Redesigning a nanobody against a bacterial monooxygenase

The target is a bacterial monooxygenase: MALTVNLYYTGKNGSAQQFAKEMIDQGVVAAIKAEPGNLKYDYFIPYDDPETLLLIDSWADQASLDAHHASPMMKQLAELREKYDLHMRVERYVSDDRGDDVDEQFIRK

The starting nanobody, numbered sequentially along its chain, is: QLQLVESGGGLVQPGGSLRLSCEASGFTSGIEVMGWYRQAPGKQRELVAFIVGGSTLMYADSVKGRFTISRDNAKNTVYLQMNSLRPEDTAIYYCAALQQLPFSYKKYWGKGTPVTVSS

Modelled complex:
């Protein structure tokens, strides 16, 4: 089953957004997206809280996530988190396999 | 659709060299990453080398200094120059690409080209 991790980074004085820019500029985001089993790796900023950065991080299964955690990108990631003094909390979800036909009637096309 | 075709694999002796190539064809707009993974028998597919954004290079530690990835800017073709080959480099080498699309991305794999390093 697919796994989604919502990772909330909290920084100060714009450090979370600077972290995201450096992750992109160093090619780390693209590298993670290219990993087998990565389904999503996108950054979002809460509309009313520019010091928080949400990462939506989705993987096809636990094995793919475990391989990611063993990858060389994890060292770069840890170094950047420390450089920008980011603190984190995590929400973890498993995909709902009922399909999305229940929700389709509400989706504006 | 994007298609990837590898070539250049084969049998080589330890200390030898091979040059792999991979050509992307079809709808090639939006390619953000091209490069190589490899899979030895009984092991997981692992990163070898790839190019991000056309200029940022990444290598697995096990191949640094021996392998060189490069790209032909006039073509959607990536090359892997493999020098000082070791028996541990024996694997199927897969070309990989990440294509950025509006609100999504897709990953593509070639069929693989076998490389055998043996006496």
């Amino acid at each position: 089953m697919a796994l989604t991790v919502n990772l909330y980074y909290t920084g100060k004085n714009g450090s979370a957004q600077q972290f995201a820019k450096e992750m992109i500029d160093q090619g780390v985001v693209a590298a993670i997206k290219a990993e087998p089993g990565n389904l999503k790796y996108d950054y979002f900023i809460p509309y009313d809280d520019p010091e928080t950065l949400l990462l939506i991080d989705s993987w096809a299964d636990q094995a793919s996530l475990d391989a990611h955690h063993a990858s060389p990108m994890m060292k770069q990631l840890a170094e950047l988190r420390e450089k920008y003094d980011l603190h984190m909390r995590v929400e973890r979800y498993v995909s709902d396999d009922r399909g999305d036909d229940v929700d389709e009637q509400f989706i504006r096309k | 659709q994007l298609q990837l075709v590898e070539s250049g694999g084969g049998l080589v002796q330890p200390g030898g060299s091979l040059r792999l190539s991979c050509e992307a064809s079809g709808f090639t707009s939006g390619i953000e990453v091209m490069g190589w993974y490899r899979q030895a028998p009984g092991k997981q597919r692992e990163l070898v080398a790839f190019i991000v954004g056309g200029s940022t290079l990444m290598y697995a530690d096990s191949v640094k200094g021996r392998f060189t990835i490069s790209r032909d800017n006039a073509k959607n073709t990536v090359y892997l120059q493999m020098n000082s080959l070791r028996p541990e480099d024996t694997a199927i080498y897969y070309c990989a690409a990440l294509q950025q699309l509006p609100f999504s991305y897709k990953k593509y794999w070639g069929k693989g080209t076998p490389v055998t390093v043996s006496s």

Every structure and effect described here comes from a computer prediction, not a measurement.

Would Y105F and K107Y, both in the nanobody's CDR3 loop, favor binding? No, predicted binding falls sharply. In the starting design, our reference, Tyr105 hydrogen-bonds to the target's Asn38 and the backbone of its Leu39 to Tyr41 strand. The binder's Lys107 bonds to the backbone of target Lys33, Glu35 and Asn38. This candidate loses both a hydroxyl and a positive charge, but it cannot be placed reliably on the target, and neither replacement can be blamed alone.

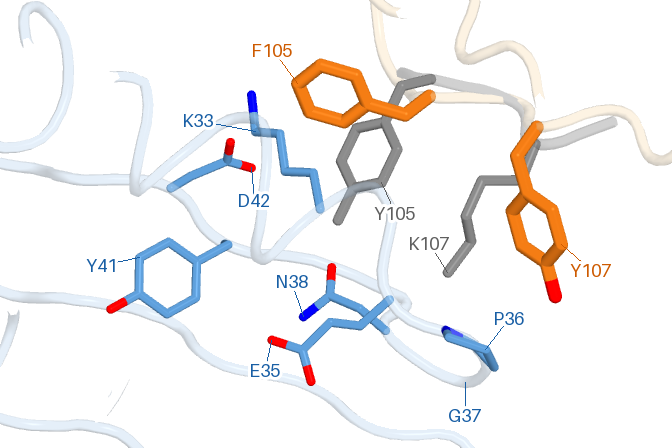
Y105F and K107Y laid onto the reference pose near target Lys33, Glu35, Asn38 and Tyr41, with old side chains gray, new ones orange and target residues blue. Each close-up shows one of several predicted models, with close polar atoms joined by dashes; some don't hold up in repeat predictions, and the text doesn't count them.

Which way does binding move with M58F, in CDR2? Upward: predicted binding improves. Met58 rests against target Gly27 and Ala31, and the phenylalanine keeps those partners while reaching Val28, Pro72 and Met73. The broad, rigid ring probably fills the nonpolar space between these parts of the target better. Smaller shifts follow elsewhere, including a new contact between the binder's Leu47 and target Pro72. This candidate becomes the reference.

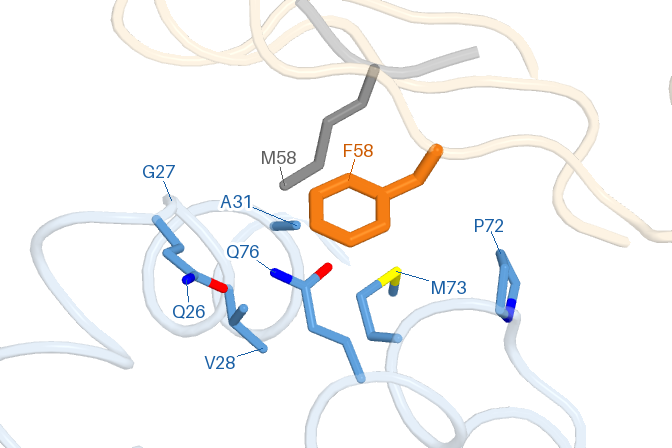
M58F among target Gly27, Val28, Ala31, Pro72 and Met73.

Consider Y105H. Does it raise, lower or preserve binding? It greatly lowers predicted binding. Tyr105 lies against target Lys33 and hydrogen-bonds to Asn38 and the backbone of Leu39 and Lys40. Histidine is also a polar ring, but it may be too short to span those partners. With no dependable model of the complex, that remains a guess.

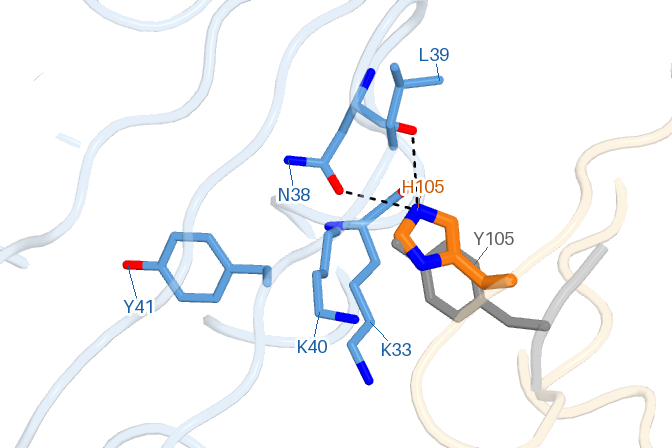
Y105H beside target Lys33, Asn38, Leu39 and Lys40.

True or false: T56N, in CDR2, would favor binding. True, predicted binding improves. Thr56 only grazes target Gln26, whereas asparagine settles against Gln26 and Gly27 and hydrogen-bonds to the backbone of Asp25. Its amide extends farther than threonine's hydroxyl, which seems to bring that backbone within reach. Asn56 joins Phe58 in the reference.

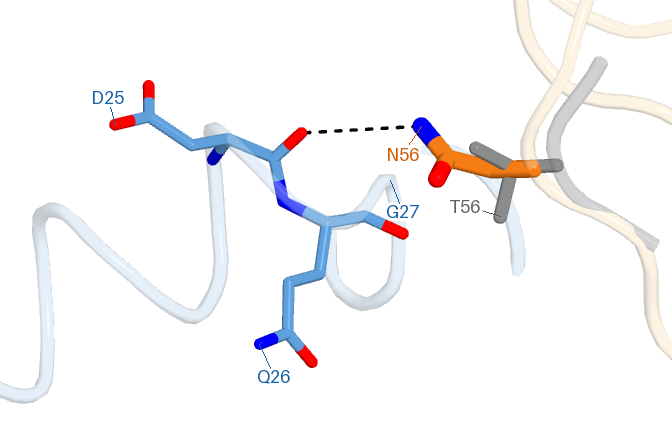
T56N beside target Asp25, Gln26 and Gly27.

In which direction, if any, do the CDR2 replacements G54E and L57T move binding? Upward, according to the prediction. Neither position holds a consistent contact with the target before or after, so the contacts do not explain the gain, and the credit cannot be divided. Both replacements are carried into the reference.

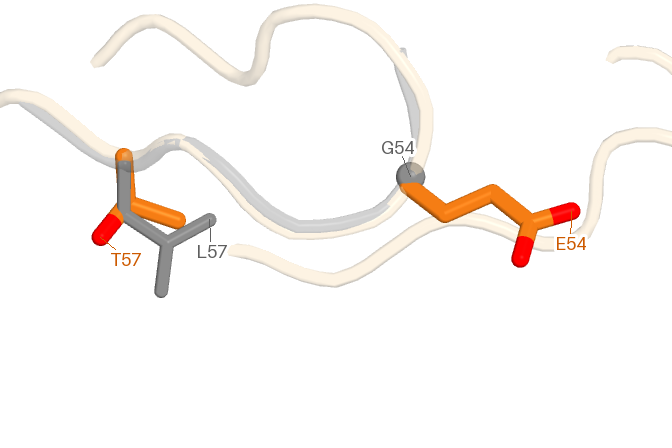
G54E and L57T, with no target residue near enough to be drawn.

Consider F58W with K107L. Does the pair raise, lower or preserve binding? It lowers predicted binding steeply, and no reliable bound arrangement emerges. Phe58 sits among target Gly27, Val28, Ala31 and Met73, where tryptophan may be too bulky. Leucine's side chain, meanwhile, cannot make the hydrogen bonds that Lys107 offers the target backbone. Either replacement, or both, could be responsible.

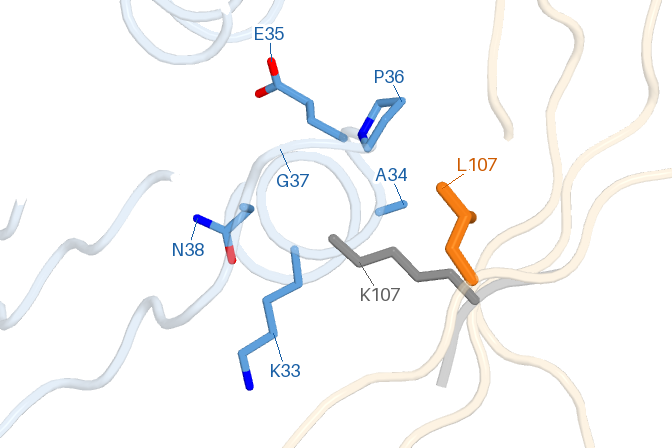
K107L laid onto the reference pose, near the target stretch from Lys33 to Asn38.

Would P102R, in CDR3, favor binding over the reference? No, predicted binding is about the same. Trading a rigid proline for a long, charged arginine is a big chemical change, but neither residue engages the target in a lasting way, which probably explains the indifference. The reference keeps Pro102.

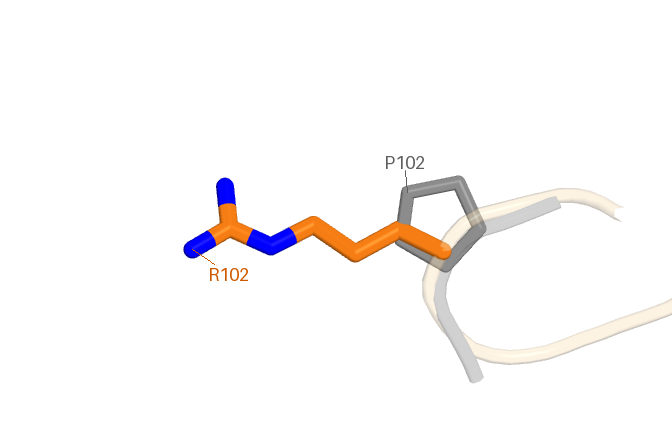
P102R, with no target residue close enough to appear.

Which way does binding go with F50L, in CDR2, combined with K107Y? Downward, by a wide predicted margin. Phe50 touches target Ala31, Ala34 and Met73, and the smaller leucine retains only Ala31. The binder's Tyr107 still hydrogen-bonds to the target backbone at Lys33 and Glu35, but it exchanges the bond to Asn38 for one to Ala34 and carries no charge. Thinner packing and altered bonding are both plausible causes.

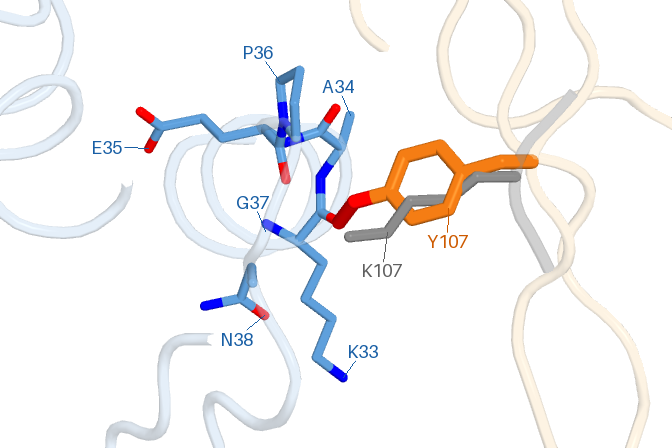
K107Y beside target Lys33, Ala34, Glu35 and Asn38.

Take N56T and F58M together. Do they raise, lower or preserve binding? They lower it greatly in the prediction. Both restore starting residues. Asn56 in the current reference bonds to the backbone of target Asp25 and Gln26, which threonine merely brushes. Met58 keeps target Ala31 and Met73 but lets go of Gly27 and Val28. The binder's Leu47 and Phe50 also lose target Met73, and its Val52 loses target Ala31, suggesting that the whole patch loosens.

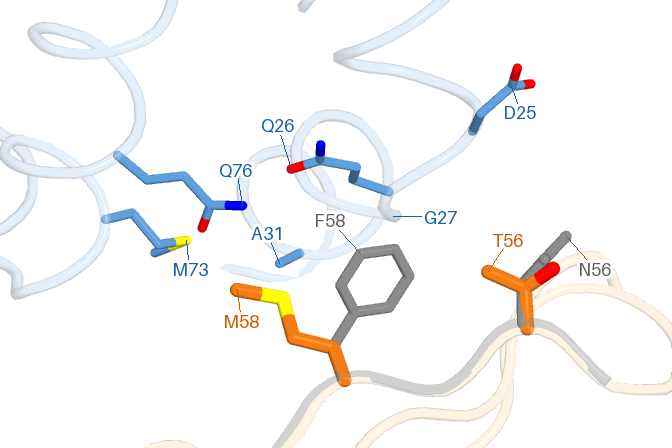
F58M and N56T near target Asp25, Gln26, Gly27, Ala31 and Met73, with the old binder laid onto the new pose.

True or false: Y105H would favor binding now that the reference carries Glu54, Asn56 and Thr57. False, predicted binding is much weaker. Histidine stays against target Lys33 and hydrogen-bonds to Lys33 and Asn38, but tyrosine's bonds to the backbone of Leu39 and Lys40 are gone. The binder's Lys107 also loses its bond to target Glu35. Reaching the target's strand appears to matter more than simply making hydrogen bonds nearby.

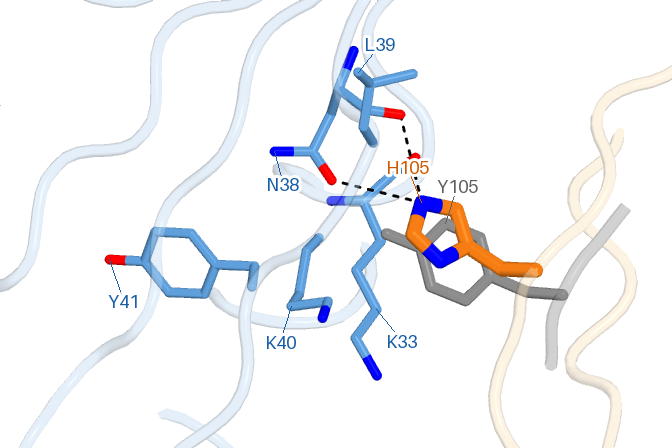
Y105H with target Lys33 and the stretch from Asn38 to Tyr41.

For K107M, what is the direction of any change in binding? Predicted binding goes down, a long way. Methionine resembles lysine in shape and still leans on target Ala34, but it drops the backbone hydrogen bonds to Lys33, Glu35 and Asn38. The binder's Phe50 also loses target Met73, and its Tyr105 loses the bond to target Leu39. This single replacement points to lysine's charged tip as the important part. A target helix ends here and turns into a loop, and such places typically expose carbonyl oxygens that welcome a positive hydrogen-bond donor.

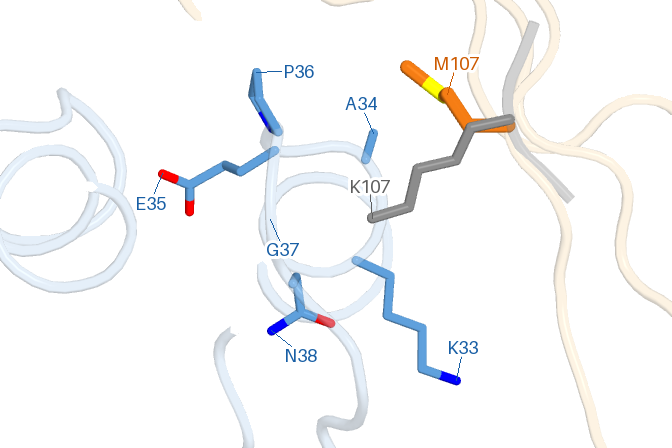
K107M beside target Lys33, Ala34, Glu35 and Asn38.

Consider N56T alone. Does it raise, lower or preserve binding? It lowers predicted binding. The hydrogen bonds to the backbone of target Asp25 and Gln26 vanish, leaving a glancing touch on Gln26. The loss is smaller than when F58M accompanies it, consistent with Asn56 and Phe58 each contributing.

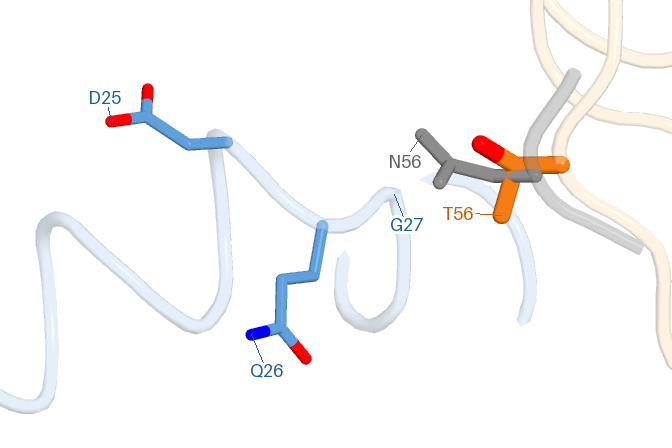
N56T next to target Asp25, Gln26 and Gly27.

Would V33L, in CDR1, together with K107R favor binding? No, the pair is predicted to disfavor it strongly. The binder's Leu33 adds target Ala31 to valine's contacts with Ala30 and Ala34. Arg107 keeps the positive charge and the bonds to target Lys33 and Asn38, but misses Glu35. Elsewhere CDR3 gains some contacts, while the binder's Leu47, Phe50 and Val52 lose some. Arginine's broad tip may fit poorly, or leucine may crowd its neighbors, and this candidate cannot distinguish the two.

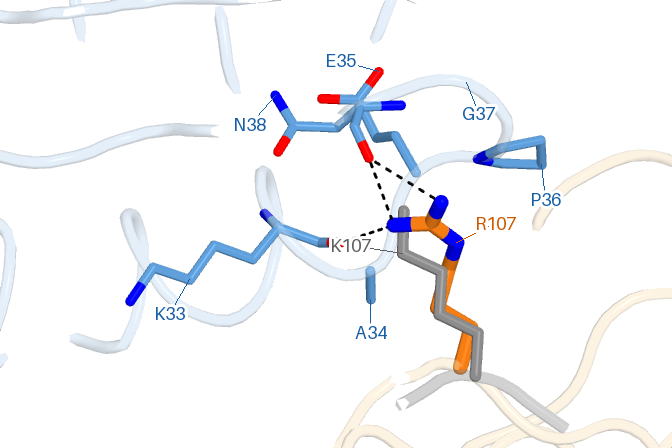
K107R along the target stretch from Lys33 to Asn38.

Which way does Q100R, in CDR3, shift binding? Neither way: the prediction hardly moves. Gln100 only skims target Lys33, and arginine finds no regular partner, so there seems little to lose here. The binder's Tyr105 gives up its bond to the backbone of target Lys40 without evident cost. Gln100 stays in the reference.

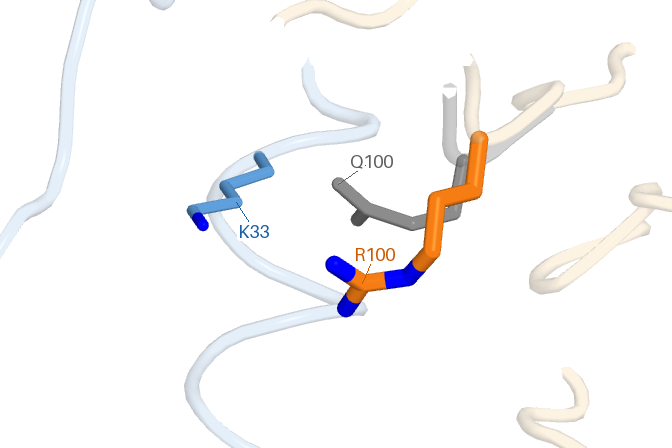
Q100R near target Lys33.

Consider Y105W. Is binding raised, lowered or preserved? It is lowered in the prediction. Tryptophan lies against target Lys33, Leu39 and Lys40, but makes none of tyrosine's hydrogen bonds to Asn38 or the strand. The penalty is milder than histidine's, perhaps because the larger ring still reaches the strand and its packing partly compensates.

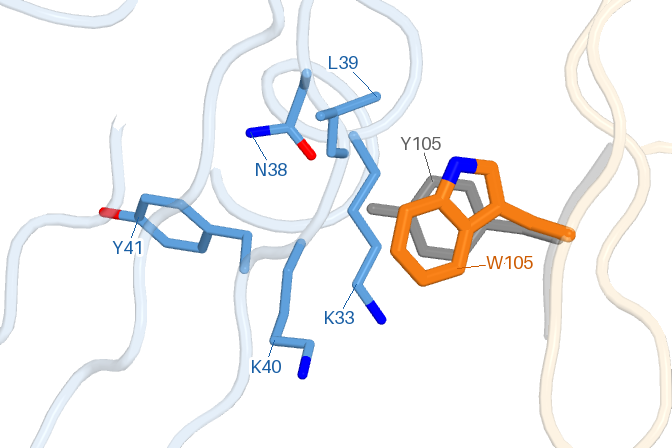
Y105W beside target Lys33, Asn38, Leu39 and Lys40.

True or false: N56V would favor binding. False, predicted binding weakens. Valine's side chain cannot hydrogen-bond to the backbone of target Asp25 or Gln26, and it makes only faint contact with Gln26. Nearby, the binder's Phe58 gains target Pro72 while its Leu47 loses target Met73. Valine and threonine are both short and branched, and both trail asparagine, suggesting that this position needs reach as well as polarity.

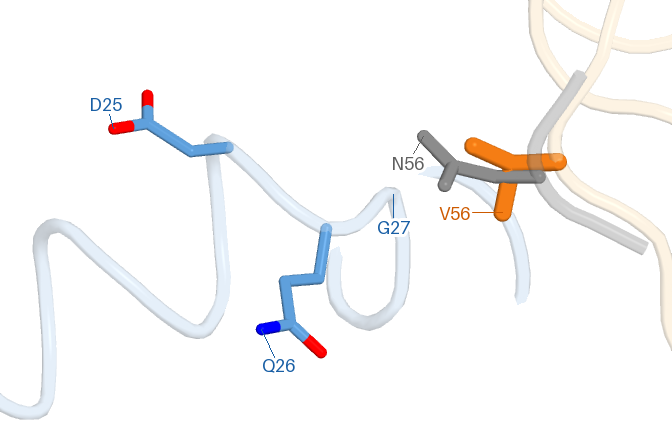
N56V next to target Asp25, Gln26 and Gly27.

For K107S, in which direction does binding move? Sharply downward, the prediction says. Serine makes none of lysine's bonds to the backbone of target Lys33, Glu35 and Asn38, and it scarcely reaches Ala34. Together with the methionine result, this suggests that neither polarity nor length is enough alone.

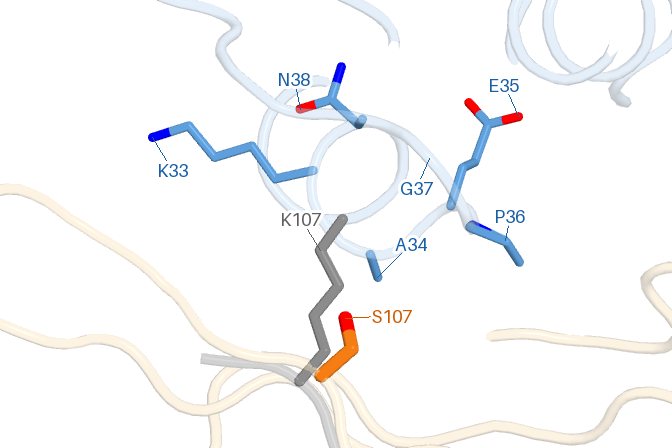
K107S near target Lys33, Ala34, Glu35 and Asn38.

The best design overall carries G54E, T56N, L57T and M58F, and is predicted to bind far better than the starting nanobody, with a confidently modelled interface. Its sequence is: QLQLVESGGGLVQPGGSLRLSCEASGFTSGIEVMGWYRQAPGKQRELVAFIVGESNTFYADSVKGRFTISRDNAKNTVYLQMNSLRPEDTAIYYCAALQQLPFSYKKYWGKGTPVTVSS

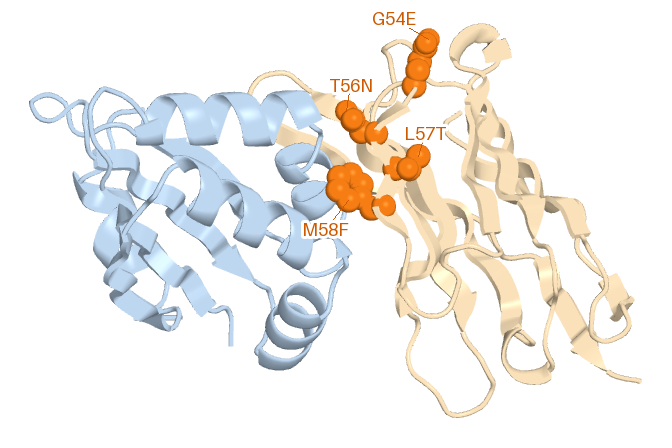
The whole final complex, with the target pale blue, the binder pale orange and the side chains that differ from the start as orange spheres.

Against this target, the predictions favor a binder that covers the nonpolar surface around Gly27, Ala30, Ala31, Ala34 and Met73 and hydrogen-bonds to exposed backbone on either side. The binder's Val33, Leu47, Phe50, Val52, Phe58 and Leu98 supply much of the cover, with phenylalanine preferred to methionine at 58. Its framework residues Tyr37 and Trp109 rest on target Pro36, though no candidate tests them.

For the hydrogen bonds, the predictions favor an asparagine amide at binder position 56 to reach target Asp25 and Gln26, a tyrosine at 105 to link target Asn38 and the adjoining strand, and a long, positively charged lysine at 107 to meet the backbone of target Lys33, Glu35 and Asn38. They disfavor short, branched residues at 56, histidine or tryptophan at 105, and methionine or serine at 107. Every other candidate lacking Lys107 also fares badly, so V33L, F50L, F58W and Y105F, each tried only alongside its loss, cannot be judged individually. Arginine at binder position 100 or 102 offers no predicted gain, while Glu54 and Thr57 are favored as a pair for reasons the contacts do not reveal.